Biochemist: The binder covers a patch of helices and adjoining loops on a Rap1a immunity protein domain-containing protein from an unclassified Colwellia.

The target, possibly one domain of that protein, is: MKILIFLALLSTPFFSQAEAGGNELLERCQLAVDIFDGKELKEGSDWKAHSCVAYITGLTTMNSLYSSDEFKKKDNKYFCRPQGVTNSQAVRVVLKHLKNNPKDLHESRTFLAVLALREAFSCKV

The starting minibinder is: GVMLKRVKKAKEKLLKLSKESGSKEANEMLKFVEENFDEIIEKGKKDLKLRLNFNAKMAEHIEKMEKKGDEKIADAAYKFLLLVKAYL

Predicted starting complex, target first:
């Protein structure tokens, strides 16, 4: 009886970490864009804005590695960012998509961000 | 342009807070930023290895600030780093 109670308590918490989704990304990318626009955030909030920018730049960096000769997987790109498009533009694109699609905010942040970037920066023929 | 102006303003705030602290960890971060800022701004858009190394070194400095409990400097460093990333 005591062993079963402990096993049940131990099995409960691990599912909560998979619930991070579009709502958190929306909040943090809004804070990042506010900084891009010259606004000051509440003290202690800049790390949240950094979290958005780090996440989006990680995605764009990883996506661009598929065009390198070392990987030879040019056809596996999820999106094709034009030369000269900055990471700040990528963040703004993702934020706009999240704001325009509130019905989808329960989905994973990776799915939403990649979808937004692919729609804005399609890989044409 | 406007984004570089934002980056420079965040740099100056970070450096000011680091000088006011005077801690070993803050001075190490200050020295790193002063020595590497011009290079990352001038070359970072085209040099992936330089970007990744700068980002990794900044993350190490921010972690040291967080472990020391210096949340004000860590937050200023987060703002600086996100703006560098966004500019590049």
């Amino acid at each position: 009886m005591k062993i079963l109670i402990f096993l049940a308590l131990l099995s409960t918490p691990f599912f909560s970490q998979a619930e991070a989704g579009g709502n958190e990304l929306l909040e943090r990318c809004q804070l990042a864009v506010d900084i891009f626009d010259g606004k000051e955030l509440k003290e202690g909030s800049d790390w949240k804005a950094h979290s958005c920018v780090a996440y989006i730049t990680g995605l764009t960096t990883m996506n661009s590695l598929y065009s390198s000769d070392e990987f030879k997987k040019k056809d596996n790109k999820y999106f094709c960012r034009p030369q000269g498009v900055t990471n700040s533009q990528a963040v703004r694109v993702v934020l706009k998509h999240l704001k325009n699609n509130p019905k989808d905010l329960h989905e994973s942040r990776t799915f939403l961000a990649v979808l937004a970037l692919r729609e804005a920066f399609s890989c044409k023929v | 342009g406007v984004m570089l102006k934002r980056v420079k303003k965040a740099k100056e705030k970070l450096l000011k807070l680091s000088k006011e602290s005077g801690s070993k960890e803050a001075n190490e971060m200050l020295k790193f930023v002063e020595e590497n800022f011009d290079e990352i701004i001038e070359k970072g858009k085209k040099d992936l290895k330089l970007r990744l190394n700068f980002n990794a070194k900044m993350a190490e400095h921010i972690e040291k600030m967080e472990k020391k409990g210096d949340e004000k400097i860590a937050d200023a460093a987060y703002k600086f780093l996100l703006l560098v990333k966004a500019y590049l």

How do they meet?

Structural biologist: Mainly through the binder's fourth helix, which lies against target Ile35, Phe36, Asp46, Trp47, His50 and Val53 and ends beside Asn87 and Ser88. Its first helix reaches target Phe36 through Gly38. All structures and outcomes here are computed, with no measurement behind them.

Biochemist: Are the binder swaps Lys9→Arg and Leu48→Tyr likely to hurt the interaction?

Structural biologist: Yes, they are predicted to. Lys9 has no steady contact, and Leu48 only grazes target Thr61 and Leu65. The variant has no reliable placement, and those sparse contacts don't explain why.

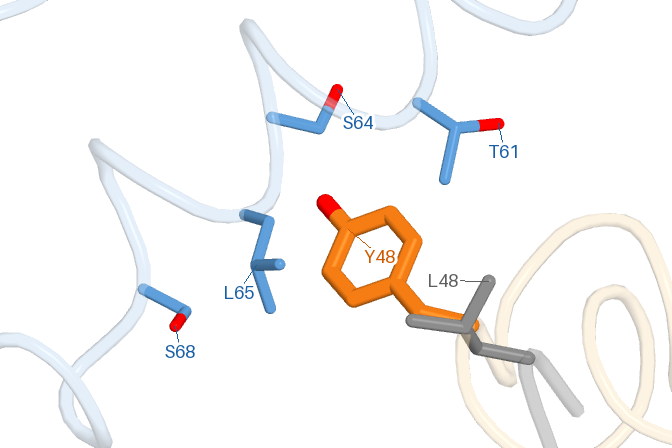
Leu48→Tyr near target Thr61 and Leu65, with the old side chain gray, the new one orange and target residues blue. Dashes in these pictures mark polar contacts in a single prediction; the text counts only contacts that most of the models share.

Biochemist: How does Met3→Lys with Lys79→Asp, Leu82→Ala and Leu83→Glu compare with the start?

Structural biologist: It falls far short in predicted affinity, with no dependable pose. Originally Met3 rests on target Phe36, both leucines meet target Ile35, and Lys79 forms a salt bridge with target Glu40. Charging a greasy patch and reversing that lysine's charge could both be costly.

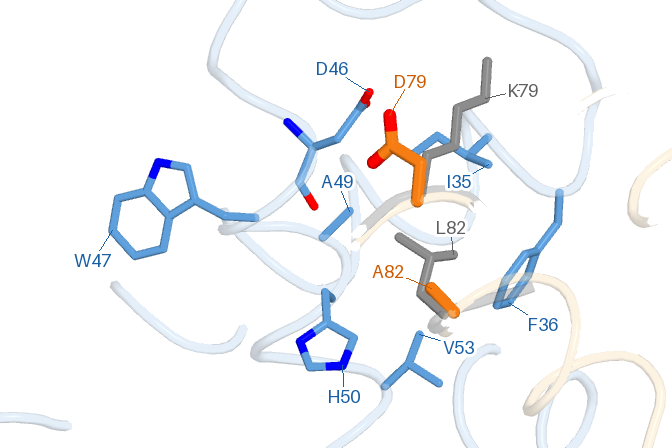
Leu82→Ala and Lys79→Asp, laid onto the earlier pose near target Ile35, Asp46 and His50.

Biochemist: How do Leu83→Ala and Ala86→Asn alter recognition?

Structural biologist: Predicted recognition worsens sharply, and the placement becomes uncertain. Alanine may not reach target Ile35 as leucine does, while asparagine may crowd the spot where Ala86 fits against target Phe36 and Ser88.

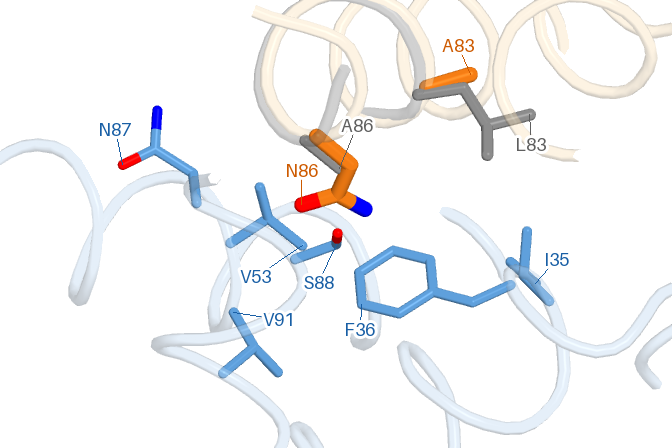
Ala86→Asn and Leu83→Ala, laid onto the earlier pose near target Ile35, Phe36 and Ser88.

Biochemist: Which way does affinity move with Leu83→Gln and Lys85→Met?

Structural biologist: Steeply downward in the prediction, without a trustworthy pose. Glutamine would bring a polar group to target Ile35, and methionine cannot keep Lys85's hydrogen bond to target His50. This variant can't separate the two effects.

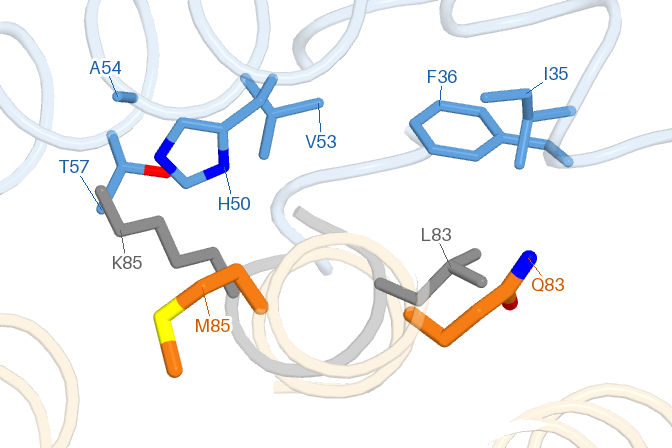
Lys85→Met and Leu83→Gln near target Ile35, His50 and Val53.

Biochemist: Does Leu81→His loosen the binder's hold?

Structural biologist: No, the modelled hold becomes much firmer, making this the best design so far. Leucine only leans on target His50, whereas histidine both packs against it and hydrogen-bonds to it. Binder Lys85 gives up its own bond to His50 and settles against target Val53 and Ala54. A ring offering both a surface and a polar partner seems to suit His50.

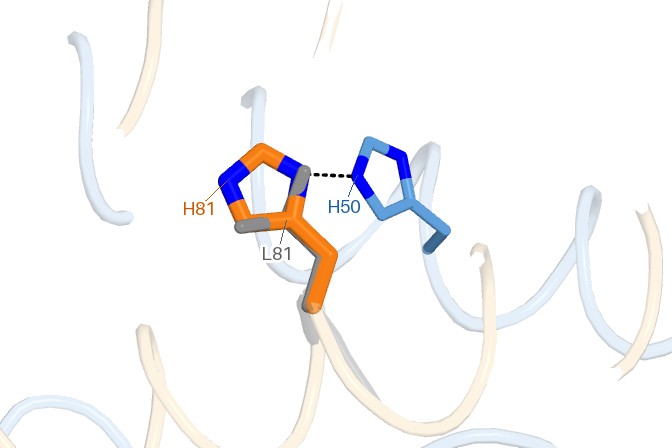
Leu81→His beside target His50.

Biochemist: On that background, do Leu82→Ala and Lys85→Met make a weaker binder?

Structural biologist: No, a stronger one by prediction, and both carry forward. Ala82 keeps target His50 and Val53 but lets go of Ile35 and Ala49. Met85 retains lysine's contacts and adds target His50, while binder Leu83 now also reaches target Phe36. An uncharged chain plausibly suits the nonpolar Val53 and Ala54. Both swaps appeared in earlier losing variants, so their context matters.

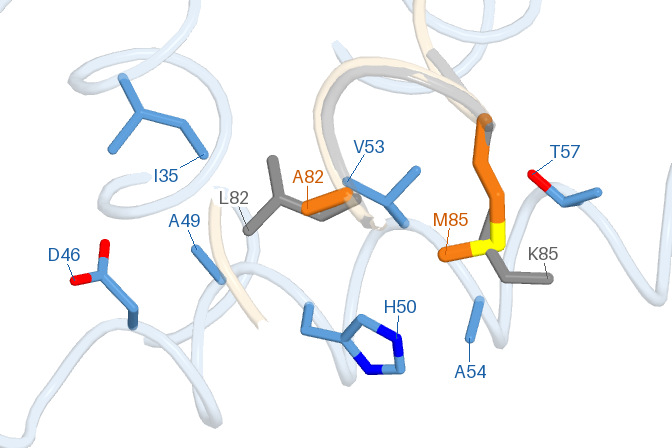
Lys85→Met and Leu82→Ala near target His50, Val53 and Ala54.

Biochemist: Are Ser18→Pro, Lys49→Glu, Ala86→Gly and Leu88→Phe likely to hurt?

Structural biologist: No, together they should help, and this becomes the best design so far. Binder positions 18 and 49 make no steady contact before or after. Gly86 gives up alanine's packing but adds a second backbone hydrogen bond to target Ser88, and Phe88's backbone bonds to target Arg81, which leucine only brushed. Binder Met3 and Arg6 gain packing, while Asp75 and Lys79 lose some contact with target Asp46. The helix end may sit closer, though no single swap can take the credit.

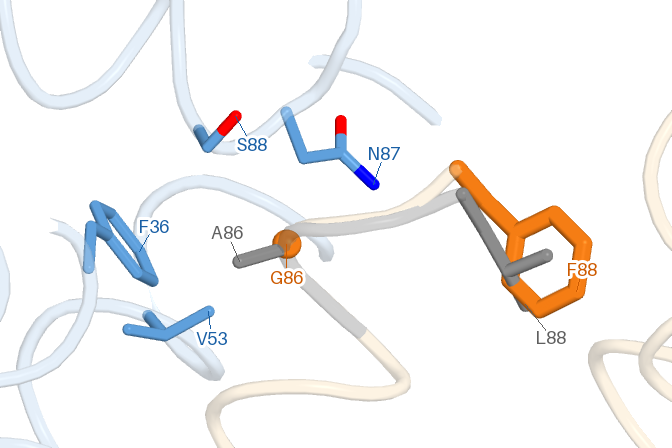
Ala86→Gly and Leu88→Phe near target Phe36, Asn87 and Ser88.

Biochemist: How does Asp75→Ser with Gly86→Ala compare with the best design so far?

Structural biologist: It matches it closely in predicted affinity, so neither swap is kept. Serine trades a hydrogen bond to target Gly44's backbone for one to Asp46, and removes a negative charge near that aspartate. Alanine regains packing on target Phe36 and Ser88 but loses the extra backbone bond. These exchanges may cancel.

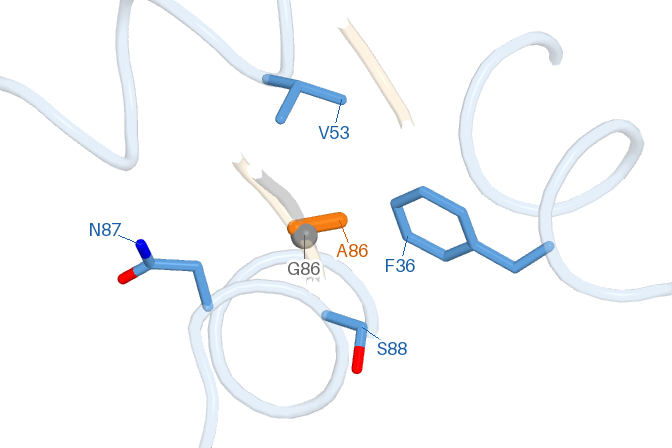
Gly86→Ala near target Phe36 and Ser88.

Biochemist: How does Lys13→Leu alter recognition?

Structural biologist: Predicted recognition is essentially unchanged. Lys13's salt bridge to target Glu40 disappears, and leucine makes no steady contact. The bridge looks dispensable, perhaps because binder Lys79 also pairs with Glu40.

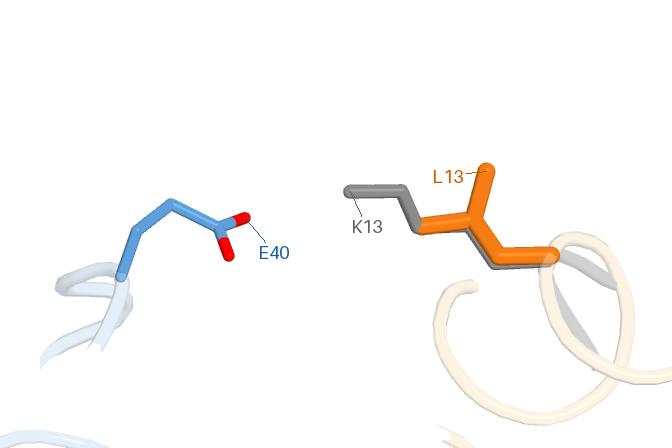
Lys13→Leu near target Glu40.

Biochemist: Where does affinity go with Leu83→Asn?

Structural biologist: Far downward, as computed. Leucine packs against target Ile35 and Phe36, but asparagine scarcely reaches Ile35, and binder Met3 and Arg6 lose contacts too. This lone swap suggests that leucine's nonpolar bulk anchors the neighbourhood.

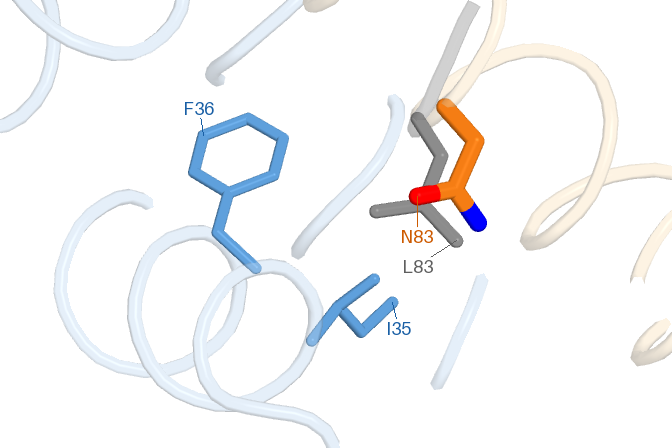
Leu83→Asn near target Ile35 and Phe36.

Biochemist: Does Gly86→His reduce the hold?

Structural biologist: Yes, the predicted hold is greatly reduced, with no convincing pose. Glycine's backbone bonds directly to target Ser88, probably leaving too little room for a ring. That would fit the earlier asparagine result and the tolerance of alanine.

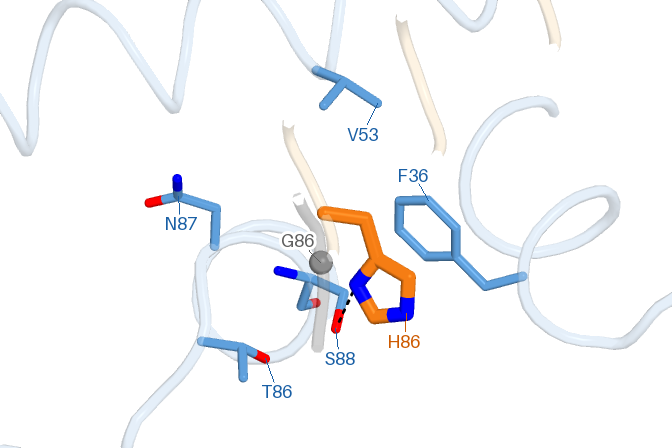
Gly86→His near target Phe36, Asn87 and Ser88.

Biochemist: Do Leu52→Lys, Tyr78→Arg, Ala82→Met and Phe88→Glu weaken binding?

Structural biologist: Yes, it is predicted to be weaker. Arg78 keeps target Trp47 and His50 but loses tyrosine's packing on Asp46. Met82 reaches further, adding target Ala32, Ile35, Phe36 and Ala49, yet binder Met3 and Arg6 lose packing. Positions 52 and 88 keep their contacts, and binder Arg51 now sits near the like-charged target Arg81. The larger methionine may shift the binder, but the cause isn't isolated.

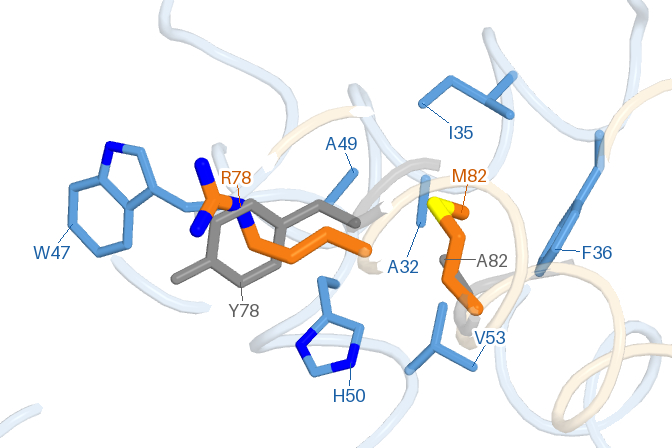
Ala82→Met and Tyr78→Arg near target Ile35, Phe36, Trp47 and His50.

Biochemist: Is Phe88→His likely to hurt?

Structural biologist: No, the predicted interaction stays about the same. Both residues bond to target Arg81 through their backbone, which needs no particular ring.

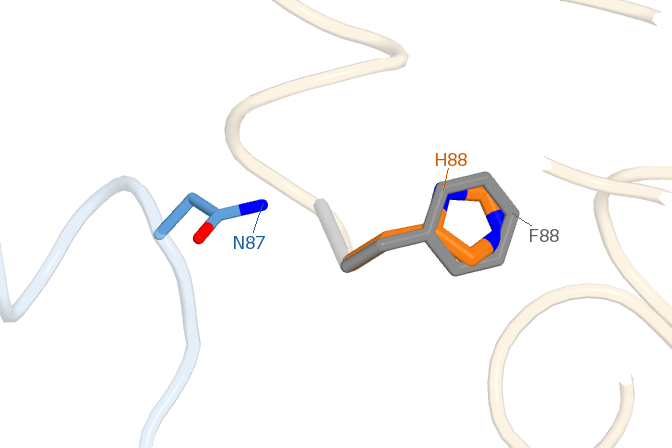
Phe88→His near target Asn87.

Biochemist: How does Glu71→Val measure up?

Structural biologist: Its expected affinity is close to that of the best design so far. Glutamate bonds to target Gly44's backbone but sits near the like-charged Glu43. Valine drops both the bond and the repulsion and rests on Glu43, apparently an even trade.

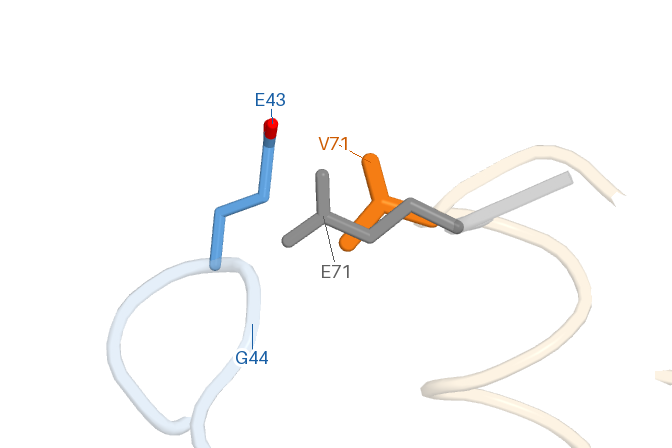
Glu71→Val near target Glu43 and Gly44.

Biochemist: What does Leu83→Ser do to recognition?

Structural biologist: It worsens greatly in the prediction, leaving no reliable placement. Serine is presumably too small and polar to cover target Ile35 and Phe36 as leucine does.

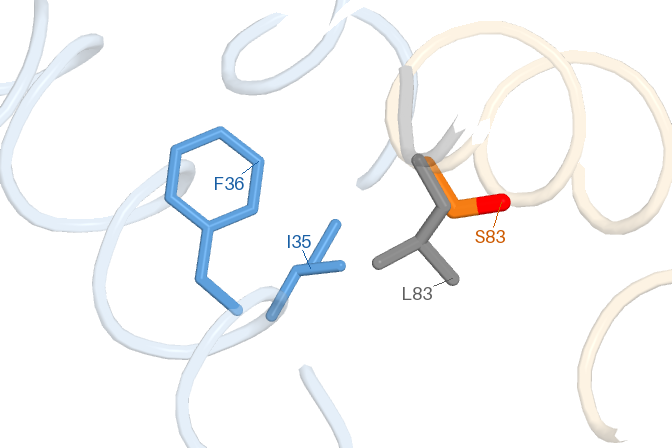
Leu83→Ser, laid onto the earlier pose near target Ile35 and Phe36.

Biochemist: Which way does affinity move with Met65→Ile, Asp75→Ser, His81→Phe and Phe88→Leu?

Structural biologist: Sharply downward, by prediction. Phe81 still packs on target His50 but cannot hydrogen-bond to it, and binder Met85 loses its contact there. Leu88 lacks the backbone bond to target Arg81, Ser75 again bonds to target Asp46, and position 65 has no steady contact either way. Given the earlier gain from His81, its loss is my main suspect, though four swaps leave doubt.

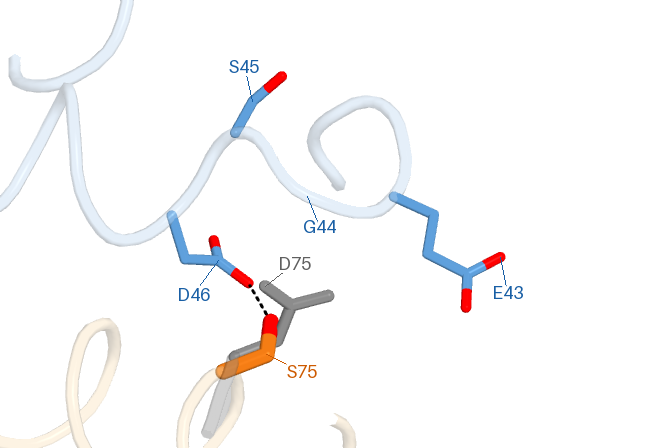
Asp75→Ser near target Gly44 and Asp46.

Biochemist: Do Arg6→Leu and Glu71→Asn loosen the hold?

Structural biologist: No, the computed hold is about the same. Leucine loses arginine's hydrogen bonds to the backbone of target Phe36 and Asp37, touching only Gly38. Asn71 loses the contact with target Gly44, along with the repulsion from Glu43. These edge contacts appear to contribute little overall.

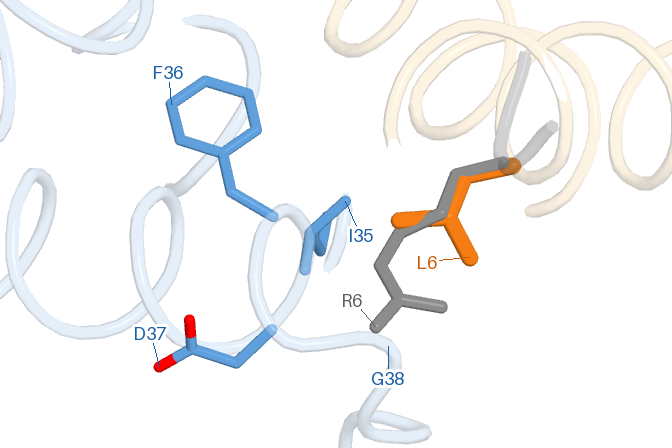
Arg6→Leu near target Phe36, Asp37 and Gly38.

Biochemist: Do Leu52→Gln and Phe88→Ser make a weaker binder?

Structural biologist: No, predicted binding hardly changes. Gln52 packs on target Thr61, which leucine merely skims, and Ser88 of the binder keeps the backbone bond to target Arg81. An aromatic ring seems unnecessary there.

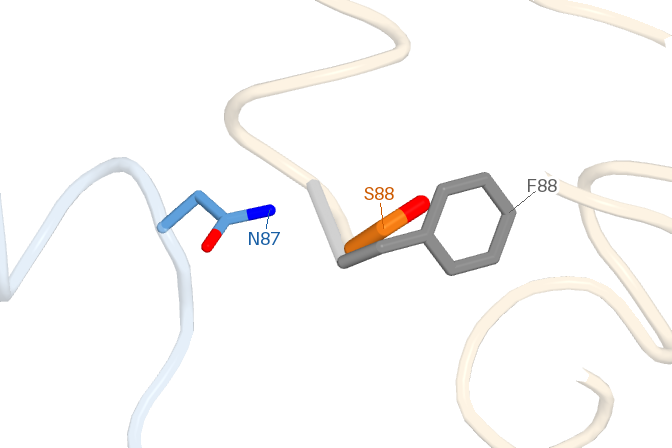
Phe88→Ser near target Asn87.

Biochemist: Are Met85→Ile, Gly86→His, Tyr87→Leu and Phe88→Thr likely to hurt?

Structural biologist: Yes, the predicted damage is large, and no dependable pose emerges. The original stretch covers target His50, Val53 and Ala54 and makes backbone bonds to Arg81, Asn87 and Ser88, with binder Tyr87 barely involved. Gly86→His was similarly damaging alone, so it could suffice here.

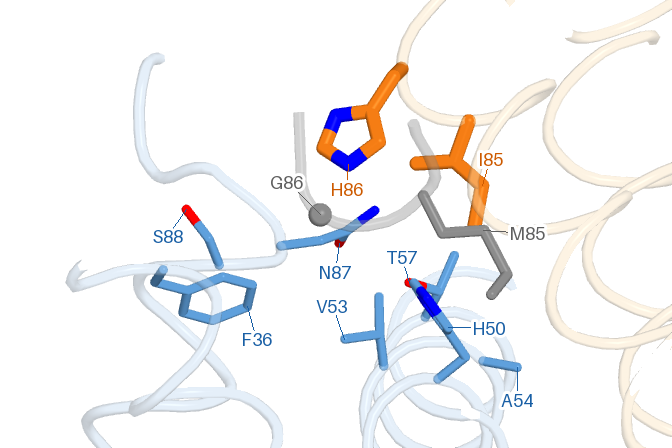
Met85→Ile and Gly86→His near target His50, Val53 and Ser88.

Biochemist: Which design comes out best overall?

Structural biologist: The one carrying Ser18→Pro, Lys49→Glu, Leu81→His, Leu82→Ala, Lys85→Met, Ala86→Gly and Leu88→Phe. It is predicted to bind far better than the start, with a confidently modelled interface.

Its sequence is: GVMLKRVKKAKEKLLKLPKESGSKEANEMLKFVEENFDEIIEKGKKDLELRLNFNAKMAEHIEKMEKKGDEKIADAAYKFHALVMGYF

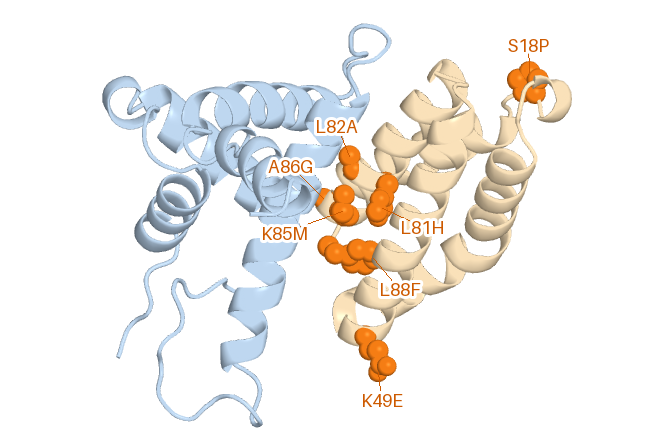
The final complex, with the target pale blue, the binder pale orange and side chains that differ from the start as orange spheres.

Biochemist: So what does this target want from a binder?

Structural biologist: The predictions favor a helix with leucine at 83 covering target Ile35 and Phe36, and histidine at 81 both packing on and hydrogen-bonding to target His50. Binder position 86 should be glycine or alanine, letting its backbone meet target Ser88. Ala82 and Met85 are favored as a pair over target His50, Val53 and Ala54. Binder Tyr78 against target Trp47 and Lys79 near target Glu40 are reasonable to keep, though neither is tested alone.

Binder positions 6, 13, 52, 71, 75 and 88 tolerate some change. The predictions argue most clearly against small or polar residues at 83 and bulky ones at 86 and, more tentatively, against a side chain at 81 that cannot hydrogen-bond.